Side-chain swaps in a minibinder against a mycobacterial Hsp90 activator homologue

A tryptophan sits on one of this target's helices, alongside a run of charged side chains and near a hydrophobic loop. Together they form the site for an 86-residue minibinder. The target is the Activator of Hsp90 ATPase homologue 1/2-like C-terminal domain-containing protein from Mycobacteriaceae. Every structure and outcome here is computed, not measured.

Target sequence: MTRVERYFPHPPQAVWDAILNPSSWWESPEKAAEIAVGTTFELKTIPVMGTRFSGTFHIEILDVVPCARLVTSLVALAQQGEPARWERHTTFREHEGGTLVTVVNAGVDTSDPGERLLLRAVKDLQEWELHGVAELLNRPRP

Starting binder: GLISDPKVVKELGVDQPLNEESLSQMRKVRKKVRKAKKEKGIRELPARIKLPNGEDVDMTAFASDDGSMSFFVKHDGEIVERYVID

Predicted starting complex, target first:
């Protein structure tokens, strides 16, 4: 399954702001991006050991419905050979007084060992980032 | 966000495969994280792991939903490496 899911006991606006606000997960000004269809940017991560992938992703925002949906392309650059061309679909759904966030990575070639290892790394990172968002949202407000 | 810097990765020695000593330390941390998760719902703990080059490196051990353990290496607030054990 290429799906990561997490419940937040917070309204969709708060969860949307925490996940997408530059001050929440954009620690560098050059990584801050306008949240608009057609915006492109680069996300640099670590190389995935045993694969051709450099750890750099080219991102394009494909669809934005505030507090409900964000769709991006994800092109994982390769040091040699073919890139991986995925889409990330993030949805925010009101659920039991809070928000259920679902992240799906589409277009993964499961016959490619490099893409399978890359997917594992990306899913682990997504889980860790959502865990960090939950901790941020659960902090007492000053 | 994850950011890689090849100079930092090489300088810290985190571009090398793990040896059995490092893996043994990581398995001990995995046991601690799994206990903390069961008892307190905690999914991550700090770890200090001795790598094959002899350097002790600070990491964050995080339990994924599938039960695997990721060890993230931070440098100046950025993630520069990730190790995984089951």
């Amino acid at each position: 399954m290429t799906r990561v899911e997490r419940y937040f006991p917070h309204p969709p606006q708060a969860v949307w702001d925490a996940i997408l606000n530059p001050s929440s997960w954009w620690e560098s000004p050059e990584k801050a991006a306008e949240i608009a269809v057609g915006t492109t940017f680069e996300l640099k991560t670590i190389p995935v050991m045993g694969t051709r992938f450099s750890g750099t992703f080219h991102i394009e925002i494909l669809d934005v419905v505030p507090c409900a949906r964000l769709v991006t392309s994800l092109v994982a650059l390769a040091q040699q050979g073919e890139p991986a061309r995925w889409e990330r679909h993030t949805t925010f759904r009101e659920h039991e007084g809070g928000t259920l966030v679902t992240v799906v990575n589409a277009g993964v070639d499961t016959s490619d060992p490099g893409e399978r290892l890359l997917l594992r790394a990306v899913k682990d990172l997504q889980e860790w980032e959502l865990h960090g968002v939950a901790e941020l949202l659960n902090r007492p407000r000053p | 966000g994850l950011i890689s810097d090849p100079k930092v990765v090489k300088e810290l020695g985190v571009d090398q495969p793990l040896n059995e000593e490092s893996l043994s330390q990581m398995r001990k941390v995995r046991k601690k994280v799994r206990k903390a998760k069961k008892e307190k719902g905690i999914r991550e703990l700090p770890a200090r792991i001795k790598l094959p080059n002899g350097e002790d490196v600070d990491m964050t051990a995080f339990a994924s939903d599938d039960g695997s353990m990721s060890f993230f290496v931070k440098h100046d607030g950025e993630i520069v490496e990730r190790y995984v054990i089951d």

Each trial makes one or more swaps in the best binder so far, called the parent.

Trial 1. With R82→Q, predicted binding improves greatly. On the binder's fourth strand, arginine forms a salt bridge with target D124 but sits near the positive R120. Glutamine hydrogen-bonds to the backbone of target A121, and the pose shifts, pairing this residue's backbone with target P47 and M49. Shedding charge and length probably lets the strand settle against the loop. This variant becomes the parent.

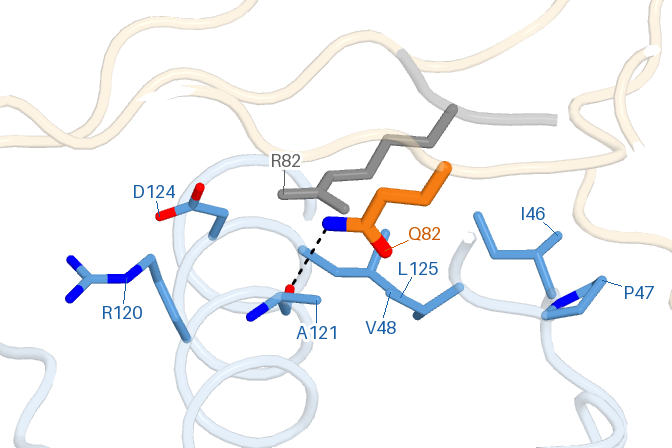
R82→Q, with the old side chain gray, the new one orange, and target residues including I46, R120, A121 and D124 blue. Only one of the repeated predictions is pictured each time, with dashes for its possible hydrogen bonds; a bond that most other predictions lack is treated as absent in the text.

Trial 2. Taken on its own, S70→R appears to strongly disfavor modelled binding. The third-strand serine rests against target D124 and hydrogen-bonds to it. Arginine might seem a good partner for an aspartate, but the variant cannot be placed reliably on the target, perhaps for lack of room. Serine stays.

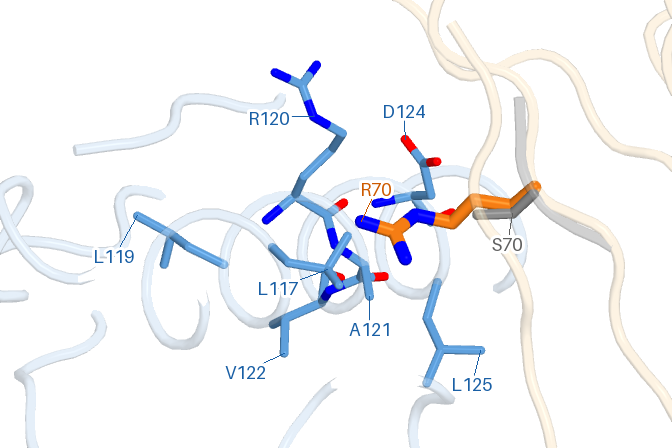
S70→R laid onto the parent's pose, near target R120, A121 and D124.

Trial 3. S4→Y + D65→R makes the binder a worse predicted partner and is dropped. In the binder's loops, tyrosine lies against target K44 and T45 but loses serine's backbone hydrogen bond to T45. Arginine removes aspartate's repulsion with target E127, only to approach the positive R6. Either swap could be responsible.

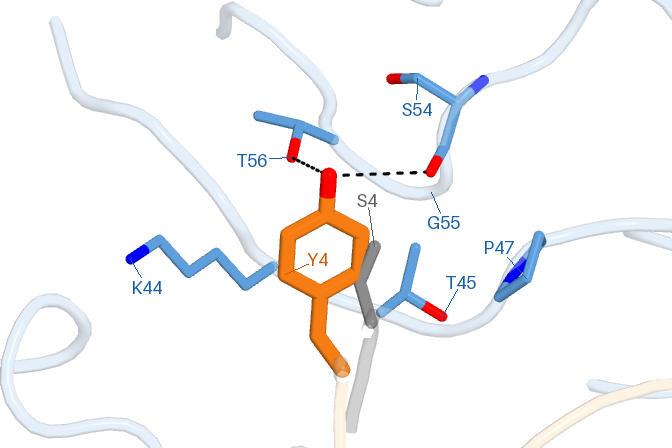
S4→Y beside target K44, T45, S54 and G55.

Trial 4. The E81→A variant is predicted to bind better than the parent, and replaces it. The fourth-strand glutamate leans on target P47 and hydrogen-bonds to the M49 backbone, whereas alanine only grazes that loop. The contacts do not explain the gain, though removing a charge from hydrophobic surroundings may help.

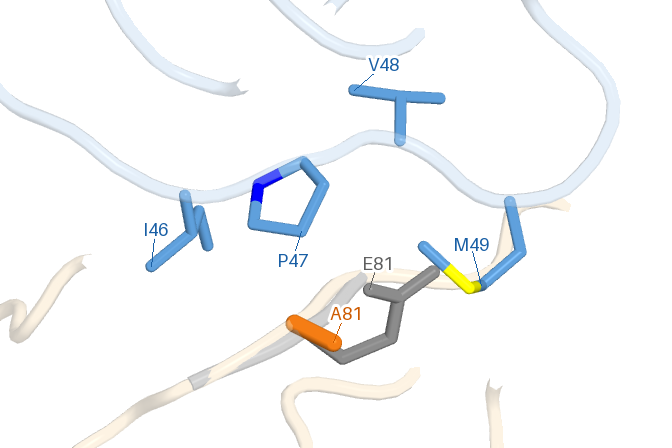
E81→A beside target I46, P47, V48 and M49.

Trial 5. With I3→S, predicted binding holds steady. Both side chains merely brush target T45 and I46, so this loop position seems to contribute little. The parent is unchanged.

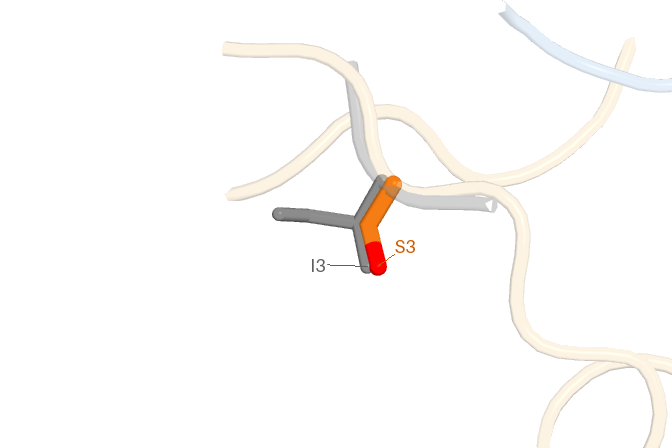
I3→S, with no target residue near enough to draw.

Trial 6. By itself, S68→D appears binding-neutral in the prediction. The third-strand serine touches target R120 and hydrogen-bonds to D124. Aspartate forms salt bridges with target R120 and K123 but brings a negative charge close to D124, and these effects may cancel. The parent stands.

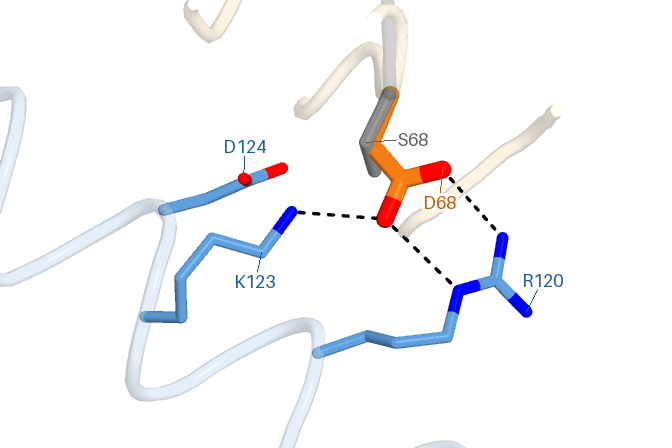
S68→D with target R120, K123 and D124.

Trial 7. I79→F makes no real difference to expected binding. On the fourth strand, isoleucine contacts target I46, while phenylalanine contacts W128. It looks like an even trade of hydrophobic partners, and isoleucine is retained.

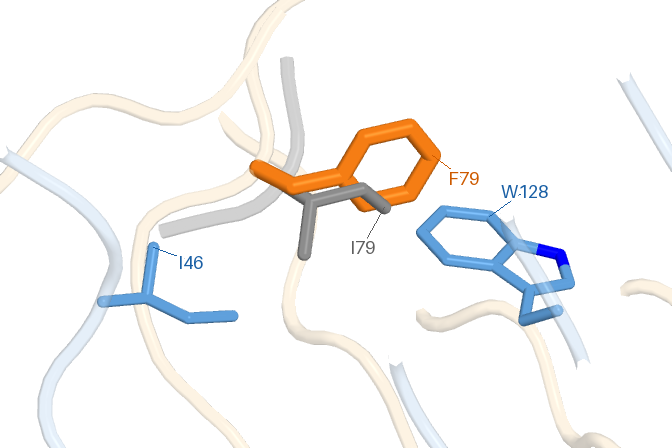
I79→F with target I46 and W128.

Trial 8. The S68→D + M69→V variant is a better predicted binder than the parent. Aspartate again trades serine's hydrogen bond for salt bridges with target R120 and K123, while valine, like methionine, hardly reaches target D124. Elsewhere, binder V9 gains contact with target M49, and binder R43 and F62 with target H131. Since S68→D alone is neutral, valine seems to make the difference, independently or together with aspartate. Its preference for β-strands may steady the sheet. Both swaps carry forward.

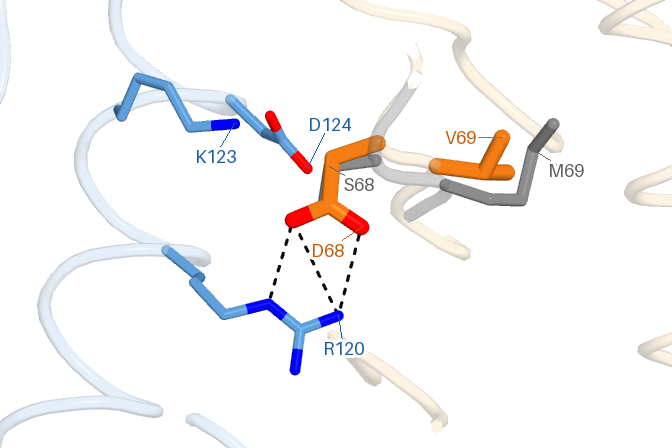
S68→D + M69→V near target R120, K123 and D124.

Trial 9. With S4→I, computed binding weakens. Isoleucine keeps serine's contact with target K44 and adds T45, but binder V9 leaves target M49, and binder S70 loses its backbone hydrogen bond to target D124. Bulk in this loop may disturb the wider fit, and the swap is dropped.

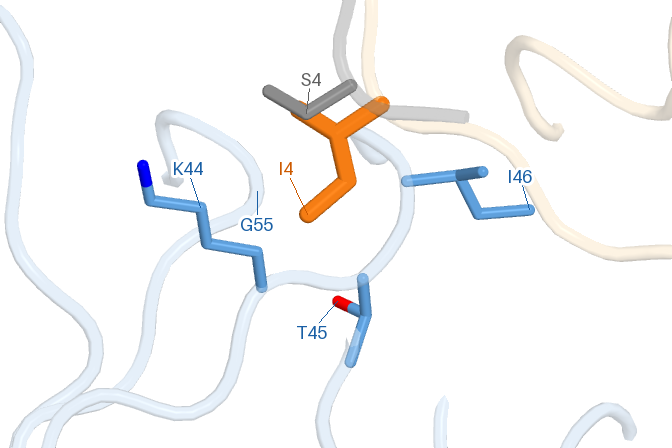
S4→I beside target K44, T45, I46 and G55.

Trial 10. Taken alone, E44→D appears neutral for modelled binding. The first-strand glutamate hydrogen-bonds to target W128, while the shorter aspartate makes no lasting contact. That bond therefore seems dispensable, although the parent keeps its glutamate.

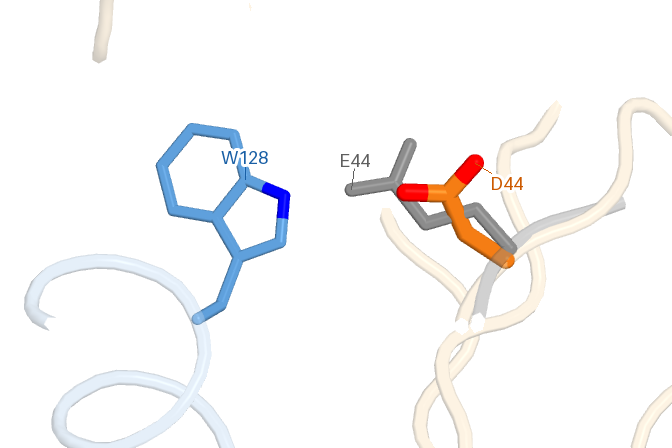
E44→D with target W128.

Trial 11. V69→K + Y83→W makes the design bind worse in the prediction. Where valine has little contact, lysine presses a positive charge against target R120, and binder I85 loses its backbone hydrogen bond to that arginine. On the fourth strand, tryptophan rests on target M49 as tyrosine does. Repulsion is a plausible cause, but neither swap is tested alone, and neither is kept.

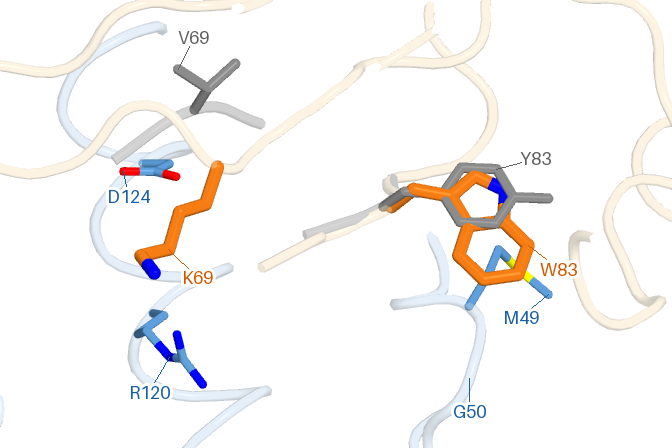
V69→K + Y83→W near target M49, R120 and D124.

Trial 12. The Q82→L variant is a worse predicted binder than the parent. Leucine preserves the contacts with target I46 and A121 and the backbone pairing with P47 and M49. It cannot make glutamine's hydrogen bond to the A121 backbone, and it finds no new partner in return, which may explain the decline. Glutamine stays.

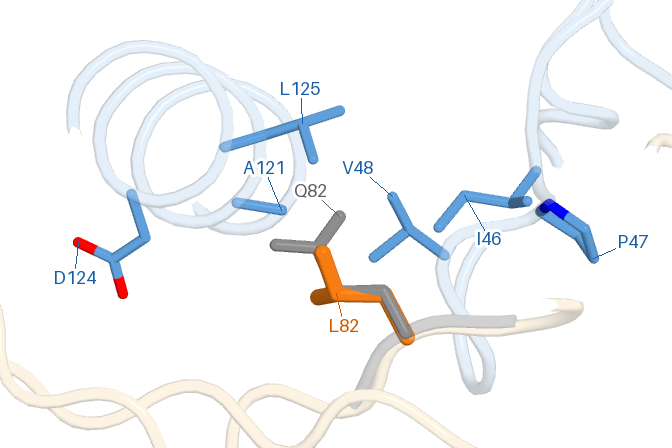
Q82→L among target I46, V48, A121 and L125.

Trial 13. With Q82→I, expected binding holds steady. Isoleucine also gives up the hydrogen bond, but it reaches target V48 and L125 as well as I46 and A121. The added hydrophobic contact may supply the compensation that leucine lacks. The parent is unchanged.

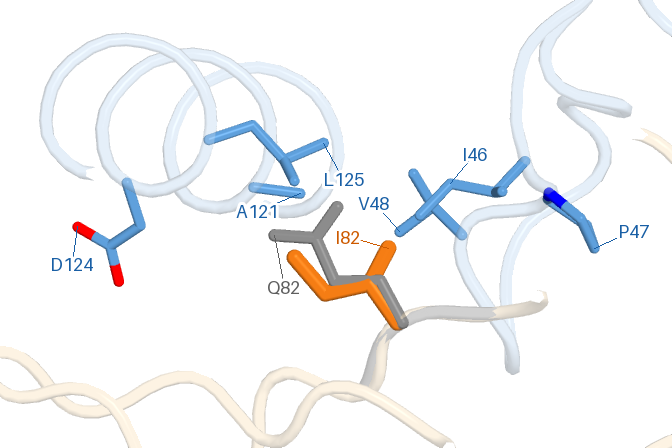
Q82→I among target I46, V48, A121 and L125.

Trial 14. Taken together, F72→W + Q82→F appears to strongly disfavor predicted binding. In the parent, third-strand F72 nestles against target L125 and W128, and Q82 fits between target I46 and A121. With both enlarged, no trustworthy bound arrangement emerges. Crowding is a reasonable guess, though it cannot be pinned on either swap. Both are discarded.

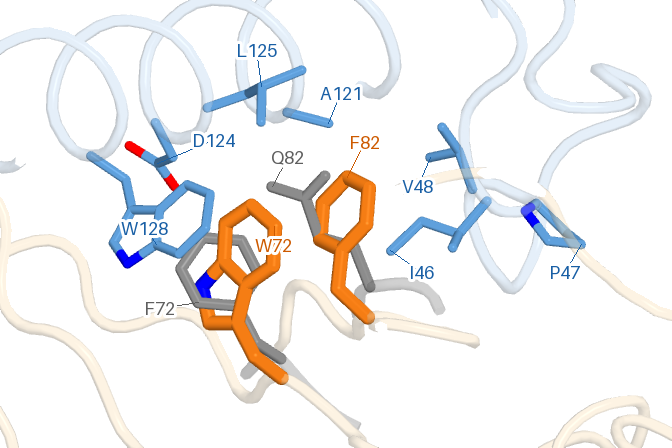
F72→W + Q82→F with target I46, A121, L125 and W128.

Trial 15. Q82→V leaves modelled binding about the same. Valine loses glutamine's side-chain hydrogen bond, keeps the backbone pairing and, like isoleucine, adds contact with target V48. Both residues branch close to the backbone, a shape that may suit this space better than leucine's. The parent stands.

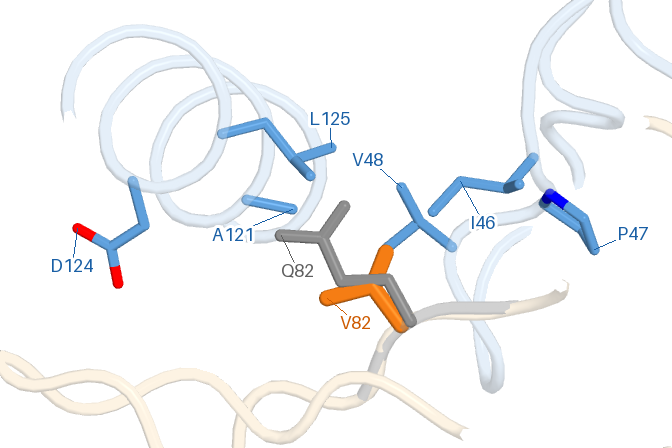
Q82→V among target I46, V48 and A121.

Trial 16. The S4→I + V80→K variant is predicted to bind far worse than the parent and is set aside. Binder residue 4 moves from target K44 to P47, binder L2 loses target I46 and L125, and binder V9 loses target M49. S4→I alone costs less, so lysine appears to deepen the damage. Its own contacts do not show why: like valine at this fourth-strand position, it only skims target I46 and P47.

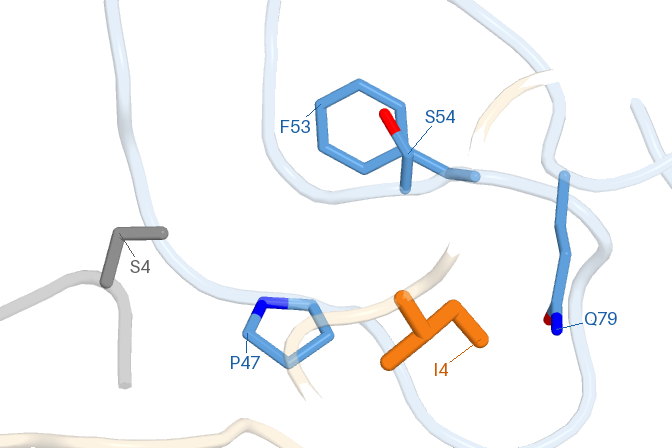
S4→I near target P47, F53, S54 and Q79, with the parent laid onto the new pose.

The best design overall comes from trial 8 and carries S68→D + M69→V + E81→A + R82→Q. It is predicted to bind far better than the start, with a confidently modelled interface.

Final binder: GLISDPKVVKELGVDQPLNEESLSQMRKVRKKVRKAKKEKGIRELPARIKLPNGEDVDMTAFASDDGDVSFFVKHDGEIVAQYVID

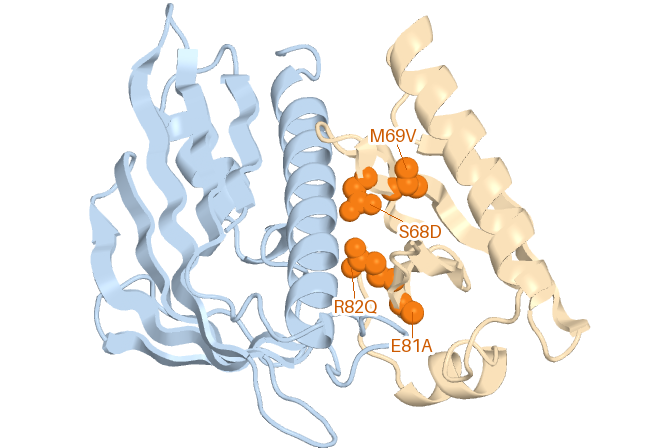
The whole final complex, with the target pale blue, the binder pale orange and the side chains that differ from the start as orange spheres.

The predictions favor a binder that covers the target's helix with a sheet and pairs one strand with the loop at target P47 and M49. Binder F62, F72 and I79 supply hydrophobic surface around target W128, while binder L2 and V9 meet target I46 and M49. The small, polar S64 and S70 hydrogen-bond to target D124. Binder D68 pairs with target R120 and K123, although a gain shows only with valine beside it at 69.

On the pairing strand, the predictions prefer alanine to glutamate at binder position 81. Position 82 does best with an uncharged side chain of the right shape: glutamine for its hydrogen bond, or isoleucine or valine for their packing.

They argue against arginine or leucine at binder position 82, arginine at 70, and bulk at 4. With less certainty, because these swaps come only in pairs, they also discourage positive charge at 65, 69 and 80, and larger aromatic side chains at 72, 82 and 83.